# A minibinder against the Prp protease of Mycoplasmoides genitalium

The target was Prp, the ribosomal processing cysteine protease of Mycoplasmoides genitalium. The site covered a face of its β-strands and an adjoining loop, and the binder was a helical protein of 94 residues.

Target sequence: MIKINISQNFLVAKGHALFAEKGKDIVCAAISGIIFGGVAWFEPDKIEFTENKLVPSIALKLIDPTPNVAVAFSVITVQLKAIANSYPNHIVINEESYE

Starting binder: GEEERERALAEIAALPPDQRLPRGLADVISQAMDVLLAKGSERAQSLAIELLAPDGDEDAIVRKLEEVFDDPEVSDYLAGVRRFYERMRPIAAQ

Modelled complex:
């Protein structure tokens, strides 16, 4: 089970499957691919991104996002929601608005 | 004993720096992430990122966790974790 919390400029994902080896679970591989692949698009000064395999968890926060950065973040979140809708027993997404 | 101490030193020395957290502390950090996400404030987001950063010292992590929970039972557990690291630090330095 992967738990994902999404707000306007912030994303946290928790679960052992975030760091699972290839071939174990295609849903977990898709979620990890969306997050880590999407994060690679941002320049380092546009985000705060950290990961901890022992917890296990990742966190992504946008720093004063421009419209283009906000769109890139929304592409990540739209894809995560699409996977979660198809596999509700593997993923729980909570979406909130923060300021 | 000496055999237990040598095994403990080998286990710590073999870990990458980002994996030297005791398993119990990692579980407490996971629980803290749940608490912080329920709050949703800017400070809670900052703490979540800081708690996941593996290169911080153990005292800094424990102080941040004490800020999250404000709970005597958690504080007692965290004091035990701090004591464990204090005992192991001299051994690792030898």
């Amino acid at each position: 089970m992967i738990k994902i919390n999404i707000s306007q400029n912030f994303l946290v994902a928790k679960g052992h499957a975030l760091f699972a080896e290839k071939g174990k679970d295609i849903v977990c591989a898709a979620i990890s691919g969306i997050i880590f692949g999407g994060v690679a698009w941002f320049e380092p000064d546009k985000i705060e991104f950290t990961e901890n395999k022992l917890v296990p968890s990742i966190a992504l926060k946008l720093i004063d996002p421009t419209p283009n950065v906000a769109v890139a973040f929304s592409v990540i979140t739209v894809q995560l929601k699409a996977i979660a809708n198809s596999y509700p027993n593997h993923i729980v997404i909570n979406e909130e608005s923060y300021e | 004993g000496e055999e237990e101490r040598e095994r403990a030193l080998a286990e710590i020395a073999a870990l990458p720096p980002d994996q030297r957290l005791p398993r119990g502390l990692a579980d407490v950090i996971s629980q803290a992430m749940d608490v912080l996400l329920a709050k949703g404030s800017e400070r809670a987001q900052s703490l979540a990122i800081e708690l996941l950063a593996p290169d911080g010292d153990e005292d800094a992590i424990v102080r941040k966790l004490e800020e999250v929970f404000d709970d005597p039972e958690v504080s007692d557990y965290l004091a035990g974790v701090r004591r464990f690291y204090e005992r192991m630090r001299p051994i690792a330095a030898q």

Nothing was measured in a lab: the structures were predicted, and each effect was judged by computation. Every mutant was made from the best binder so far, called the template, and compared with it.

## Helix 3 and the strand face

Changing alanine 26 to tyrosine, glutamate 42 to asparagine and leucine 52 to glycine was predicted to destabilize the complex severely. No reliable pose emerged. In the template, Ala26 lay against target Leu54, while Leu52 nestled among target Thr50, Asn52, Val55, Ser57 and Ile58. Glycine would have emptied that space, though the other changes may also have hurt.

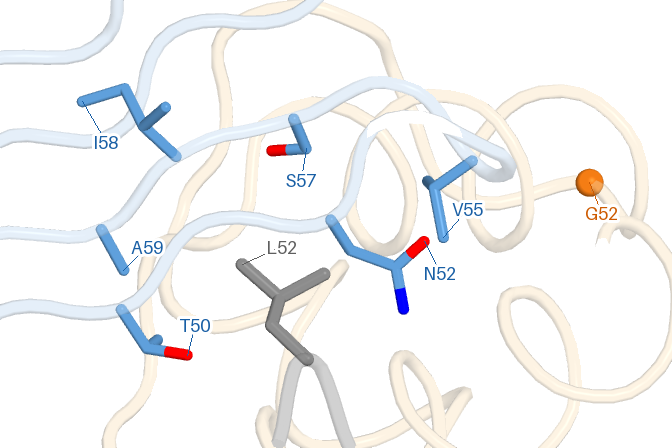
Leucine 52 to glycine, laid onto the template's pose near target Thr50, Asn52 and Val55, with the old side chain gray, the new orange and target residues blue. These views use one predicted model apiece and draw its polar contacts as dashes; the description keeps to bonds found in a majority of the models.

Serine 30 to tyrosine, glutamine 45 to glutamate and leucine 52 to lysine were together predicted to be strongly deleterious. Again the binder could not be placed with confidence. Ser30 had hydrogen-bonded to target Lys14, and Gln45 had rested on target Phe10. Added bulk at 30, or charges at the two packing positions, could have been responsible.

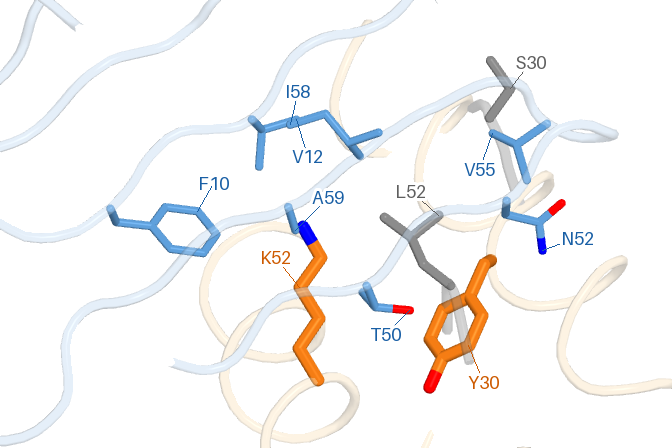
Leucine 52 to lysine and serine 30 to tyrosine, laid onto the template's pose near target Val12, Thr50 and Val55.

Alanine 53 to serine, in helix 3, was predicted to stabilize the complex and gave a new template. Both side chains only grazed target Thr50, and binder Leu52 lost contact with target Ile58, so the contacts did not explain the gain.

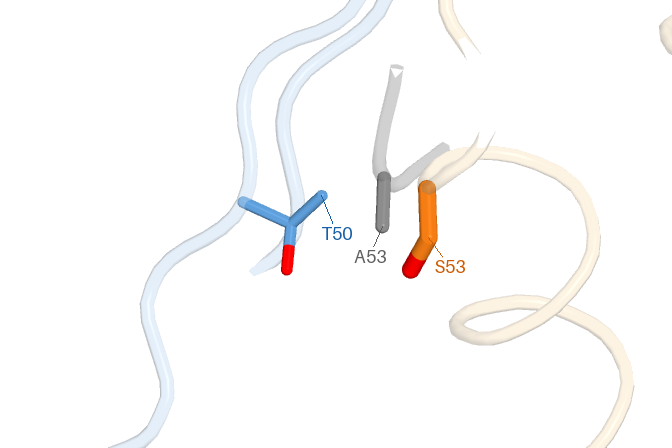
Alanine 53 to serine beside target Thr50.

The next mutant combined proline 22 to glutamate, glutamate 42 to serine and serine 46 to aspartate. It was predicted to be beneficial and was kept. Glu22 reached target Leu54, which proline had not steadily touched. Ser42 hydrogen-bonded to target Lys61, previously just brushed from that position, and Asp46 replaced a hydrogen bond to the same lysine with a salt bridge. Better pairing of Lys61 may have outweighed repulsion between Asp46 and target Glu48.

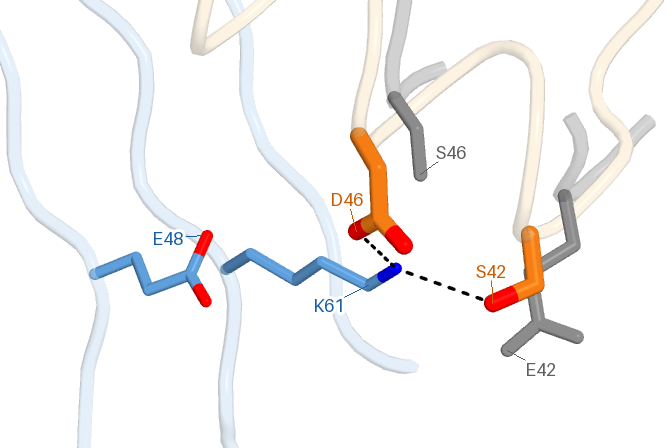
Serine 46 to aspartate and glutamate 42 to serine, with target Glu48 and Lys61.

Leucine 51 to valine was predicted to destabilize the complex and was dropped. Leucine had made no lasting target contact, valine merely skimmed target Asn52, and binder Gln45 came off target Lys61. Valine's poorer fit to helices may have unsettled helix 3.

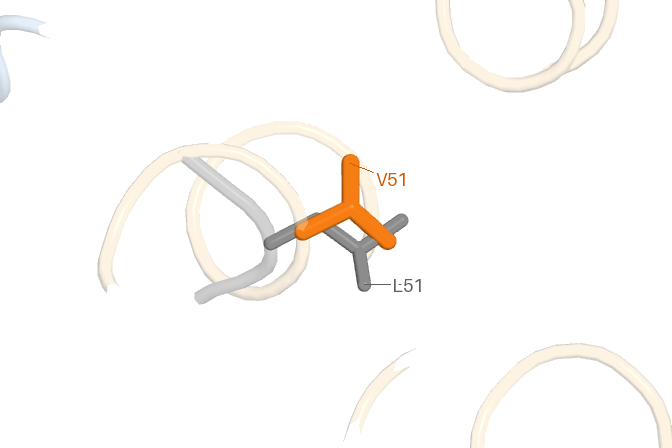
Leucine 51 to valine, with no target residue close enough to draw.

## Helix 2 and neighboring positions

A large destabilization was predicted for alanine 26 to asparagine, serine 30 to histidine and aspartate 34 to glutamate. Asn26 and His30 hydrogen-bonded to the target backbone at Leu54 and Val55, and Glu34 preserved the salt bridge to target Lys14. However, position 30 let go of Lys14, and binder Glu22 left target Leu54. Three larger side chains may have fitted helix 2 poorly against the target.

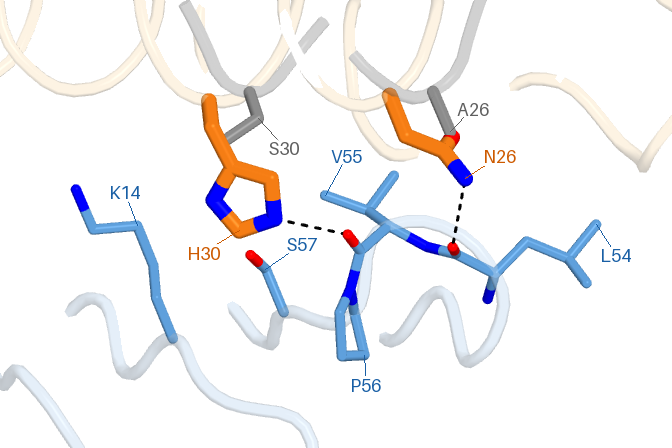
Serine 30 to histidine and alanine 26 to asparagine, near target Lys14, Leu54 and Val55.

Glutamine 19 to glutamate, alanine 48 to leucine and glutamate 58 to aspartate were jointly predicted to stabilize the complex, and this mutant became the template. Positions 19 and 58 stayed clear of the target. Where alanine had scarcely reached target Phe10, Leu48 covered both Phe10 and Val12, plausibly burying more nonpolar surface. Binder Met33 moved from target Val12 to Lys14.

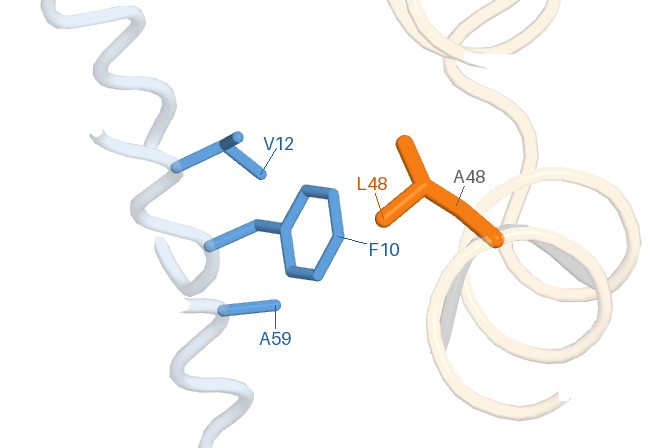
Alanine 48 to leucine, with target Phe10, Val12 and Ala59.

Aspartate 55 to glutamate, in a binder loop, was predicted to be neutral and was not kept. Neither acid engaged the target consistently.

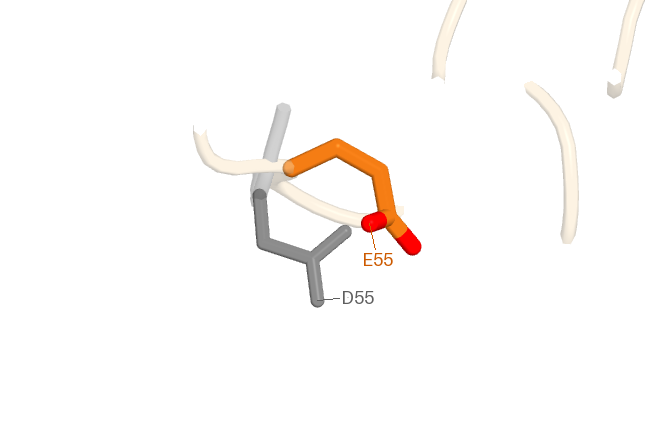
Aspartate 55 to glutamate, with no target residue near enough to show.

The prediction for alanine 38 to tyrosine was deleterious. Neither residue held a stable target contact, and binder Ala26 and Met33 even gained packing on target Leu54 and Ser57. The contacts left this loss unexplained.

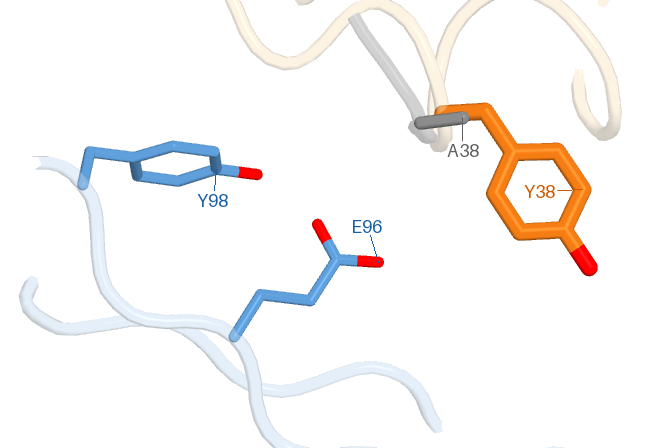
Alanine 38 to tyrosine, with target Glu96 and Tyr98.

Serine 30 to alanine was predicted to be neutral, so the template kept its serine. Alanine gave up the hydrogen bonds to target Lys14 and only brushed target Val55. Those bonds apparently mattered little, perhaps because binder Asp34 already paired with the lysine.

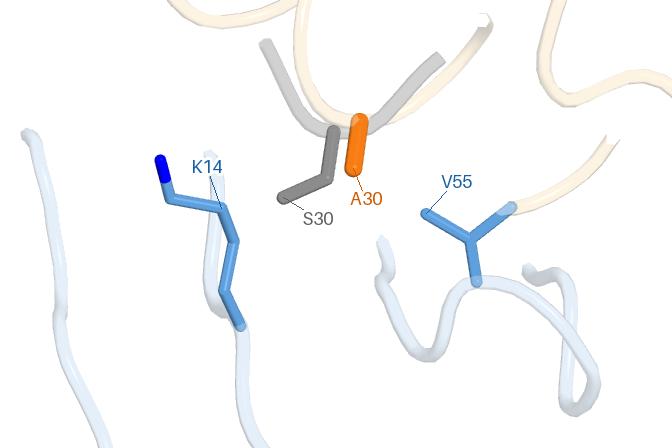
Serine 30 to alanine, with target Lys14 and Val55.

## Around target Phe10 and Lys61

Returning leucine 48 to alanine was predicted to destabilize the complex sharply. The position lost its packing on target Phe10 and Val12, and binder Ser42 lost its bonds to target Lys61. Binder Met33 returned to Val12, evidently without compensating. This single change isolated Leu48 as an important part of the modelled interface.

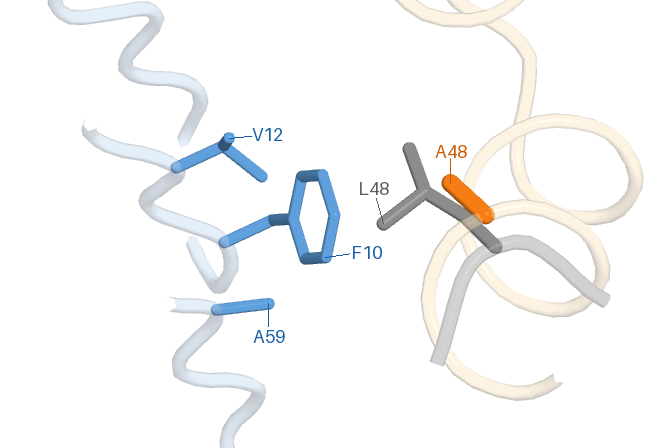
Leucine 48 to alanine, with target Phe10, Val12 and Ala59.

Reverting aspartate 46 to serine was likewise predicted to be strongly deleterious. The salt bridge to target Lys61 gave way to a glancing contact, the binder shifted, and its Ser30 lost a backbone hydrogen bond to target Lys14. The charge pair seemed to help position the whole binder, and to be worth the closeness to target Glu48.

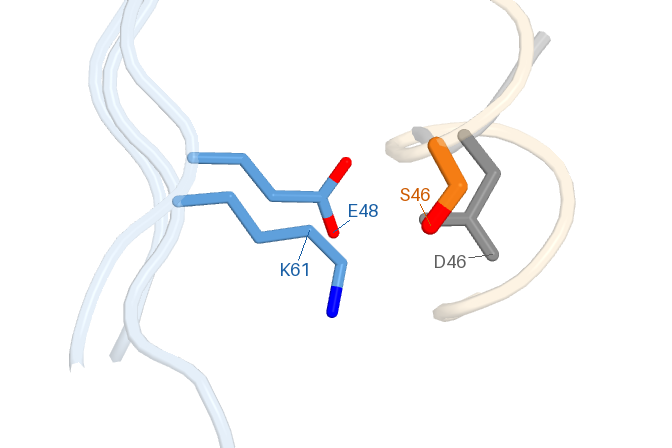
Aspartate 46 to serine, with target Glu48 and Lys61.

For alanine 26 to tyrosine, glycine 40 to leucine and leucine 48 to methionine, the predicted effect was severely deleterious. No dependable pose was found. Ala26 had sat lightly against target Leu54 and Val55, and loop residue Gly40 near target Tyr98. Larger residues might have crowded either spot, and methionine might have covered target Phe10 and Val12 less well.

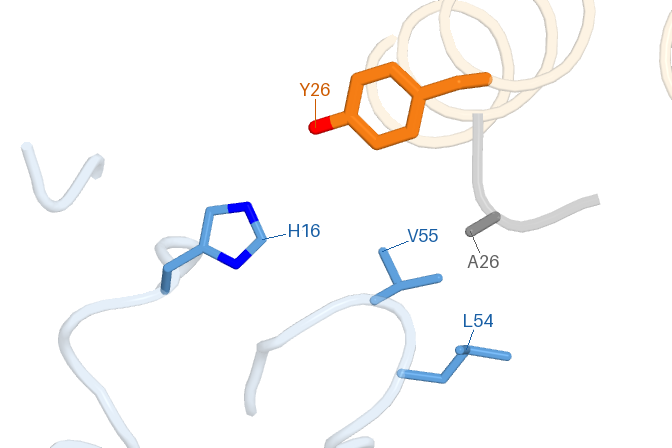
Alanine 26 to tyrosine, laid onto the template's pose near target His16, Leu54 and Val55.

## The target loop and its flanking strands

Alanine 26 to serine, serine 30 to aspartate and proline 54 to alanine were predicted to be beneficial as a set, and were carried forward. Ser26 turned a light touch into packing on target Leu54 and a hydrogen bond to its backbone. Asp30 traded hydrogen bonds to target Lys14 for a salt bridge and leaned on target Val55. Ala54 lost proline's faint contacts, while binder Ser53 gained a hydrogen bond to target Thr50. Compact polar residues seemed to suit this edge, though no change was tested alone.

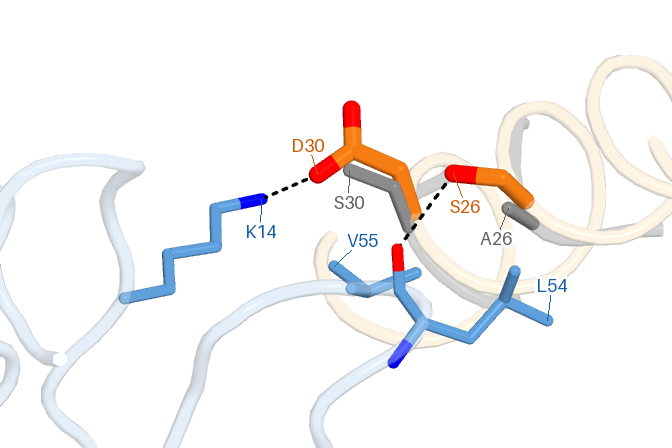
Serine 30 to aspartate and alanine 26 to serine, with target Lys14, Leu54 and Val55.

Combining leucine 51 to valine, leucine 52 to tyrosine and aspartate 55 to glutamate was predicted to destabilize the complex greatly. Leu52 had by then been packing only on target Asn52. Tyrosine spread from target Thr50 to Ala59 and hydrogen-bonded to Ser57, but the backbone bond to Asn52 vanished, as did binder Ser53's bond to Thr50. Val51 had been unfavorable alone and Glu55 neutral, so tyrosine could not take all the blame.

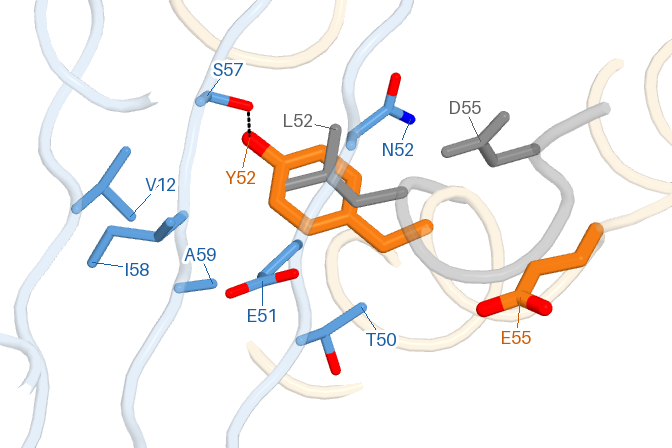
Leucine 52 to tyrosine and aspartate 55 to glutamate, near target Thr50, Asn52 and Ser57.

Isoleucine 29 to valine, serine 53 to asparagine and isoleucine 61 to valine were predicted to be neutral together, and the template stood. Val29 still met target Val55, Asn53 kept the hydrogen bond to target Thr50, and Val61 settled closer to target Leu54. These conservative changes largely preserved each residue's role.

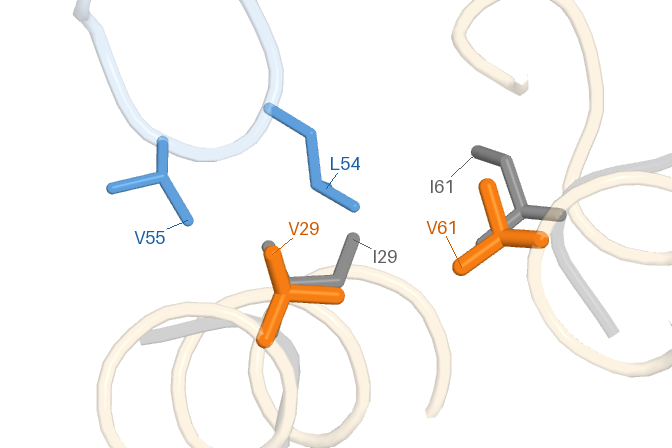
Isoleucine 29 to valine and isoleucine 61 to valine, with target Leu54 and Val55.

A strongly deleterious effect was predicted for aspartate 46 to glycine, leucine 48 to valine and leucine 52 to valine. Gly46 abandoned the salt bridge to target Lys61, and Val48 reached target Phe10 but no longer Val12. Val52 touched more of the target than leucine had, which apparently could not offset weakening two important positions.

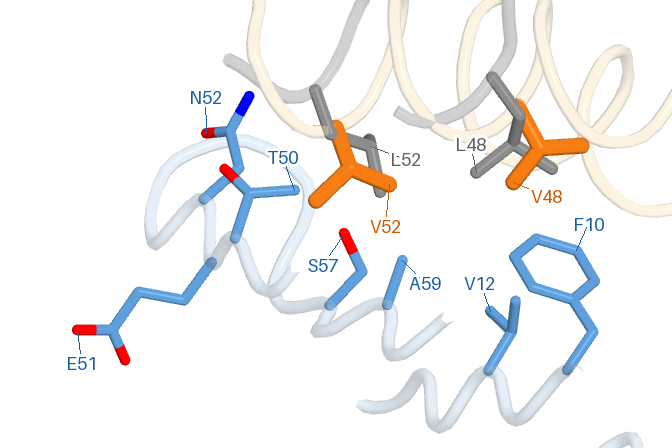
Leucine 52 to valine and leucine 48 to valine, near target Phe10, Val12, Thr50 and Asn52.

## The interface as a whole

The best design was the template that introduced Ser26, Asp30 and Ala54. It had a confidently modelled interface and was predicted to be far better than the start.

Final binder: GEEERERALAEIAALPPDERLERGLSDVIDQAMDVLLAKGSSRAQDLLIELLSADGDDDAIVRKLEEVFDDPEVSDYLAGVRRFYERMRPIAAQ

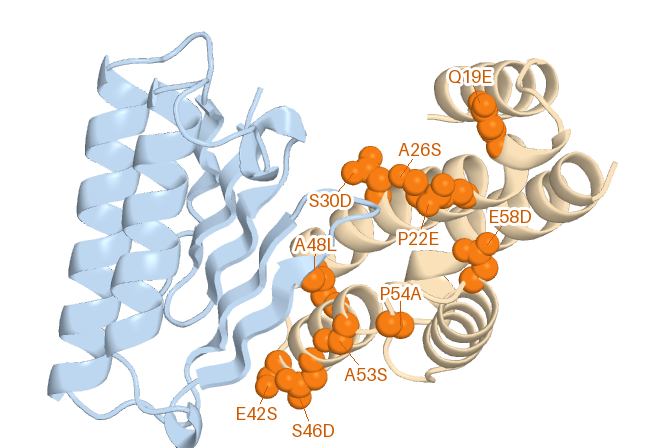
The final complex, with the target pale blue, the binder pale orange and side chains that differ from the start as orange spheres.

The predictions most clearly favored two features of binder helix 3: a leucine at 48 covering target Phe10 and Val12, and an aspartate at 46 pairing with target Lys61. Binder Ser42, Gln45 and Ile49 also gathered around that lysine, while Leu52 held target Asn52 and a small polar residue at 53 bonded to target Thr50.

On helix 2, the favored design set Asp30 and Asp34 against target Lys14, Ser26 against the backbone of target Leu54, and nonpolar Ile29 and Met33 against target Val55, with Leu37 over target Asn5 and Val12.

The predictions argued against shrinking binder position 48, removing the charge at 46, and placing valine at 51 or tyrosine at 38. Large residues at 26 or 30 and replacements of Leu52 also fared badly, though only in combination with other changes. Extra contacts alone did not reliably improve the predicted complex.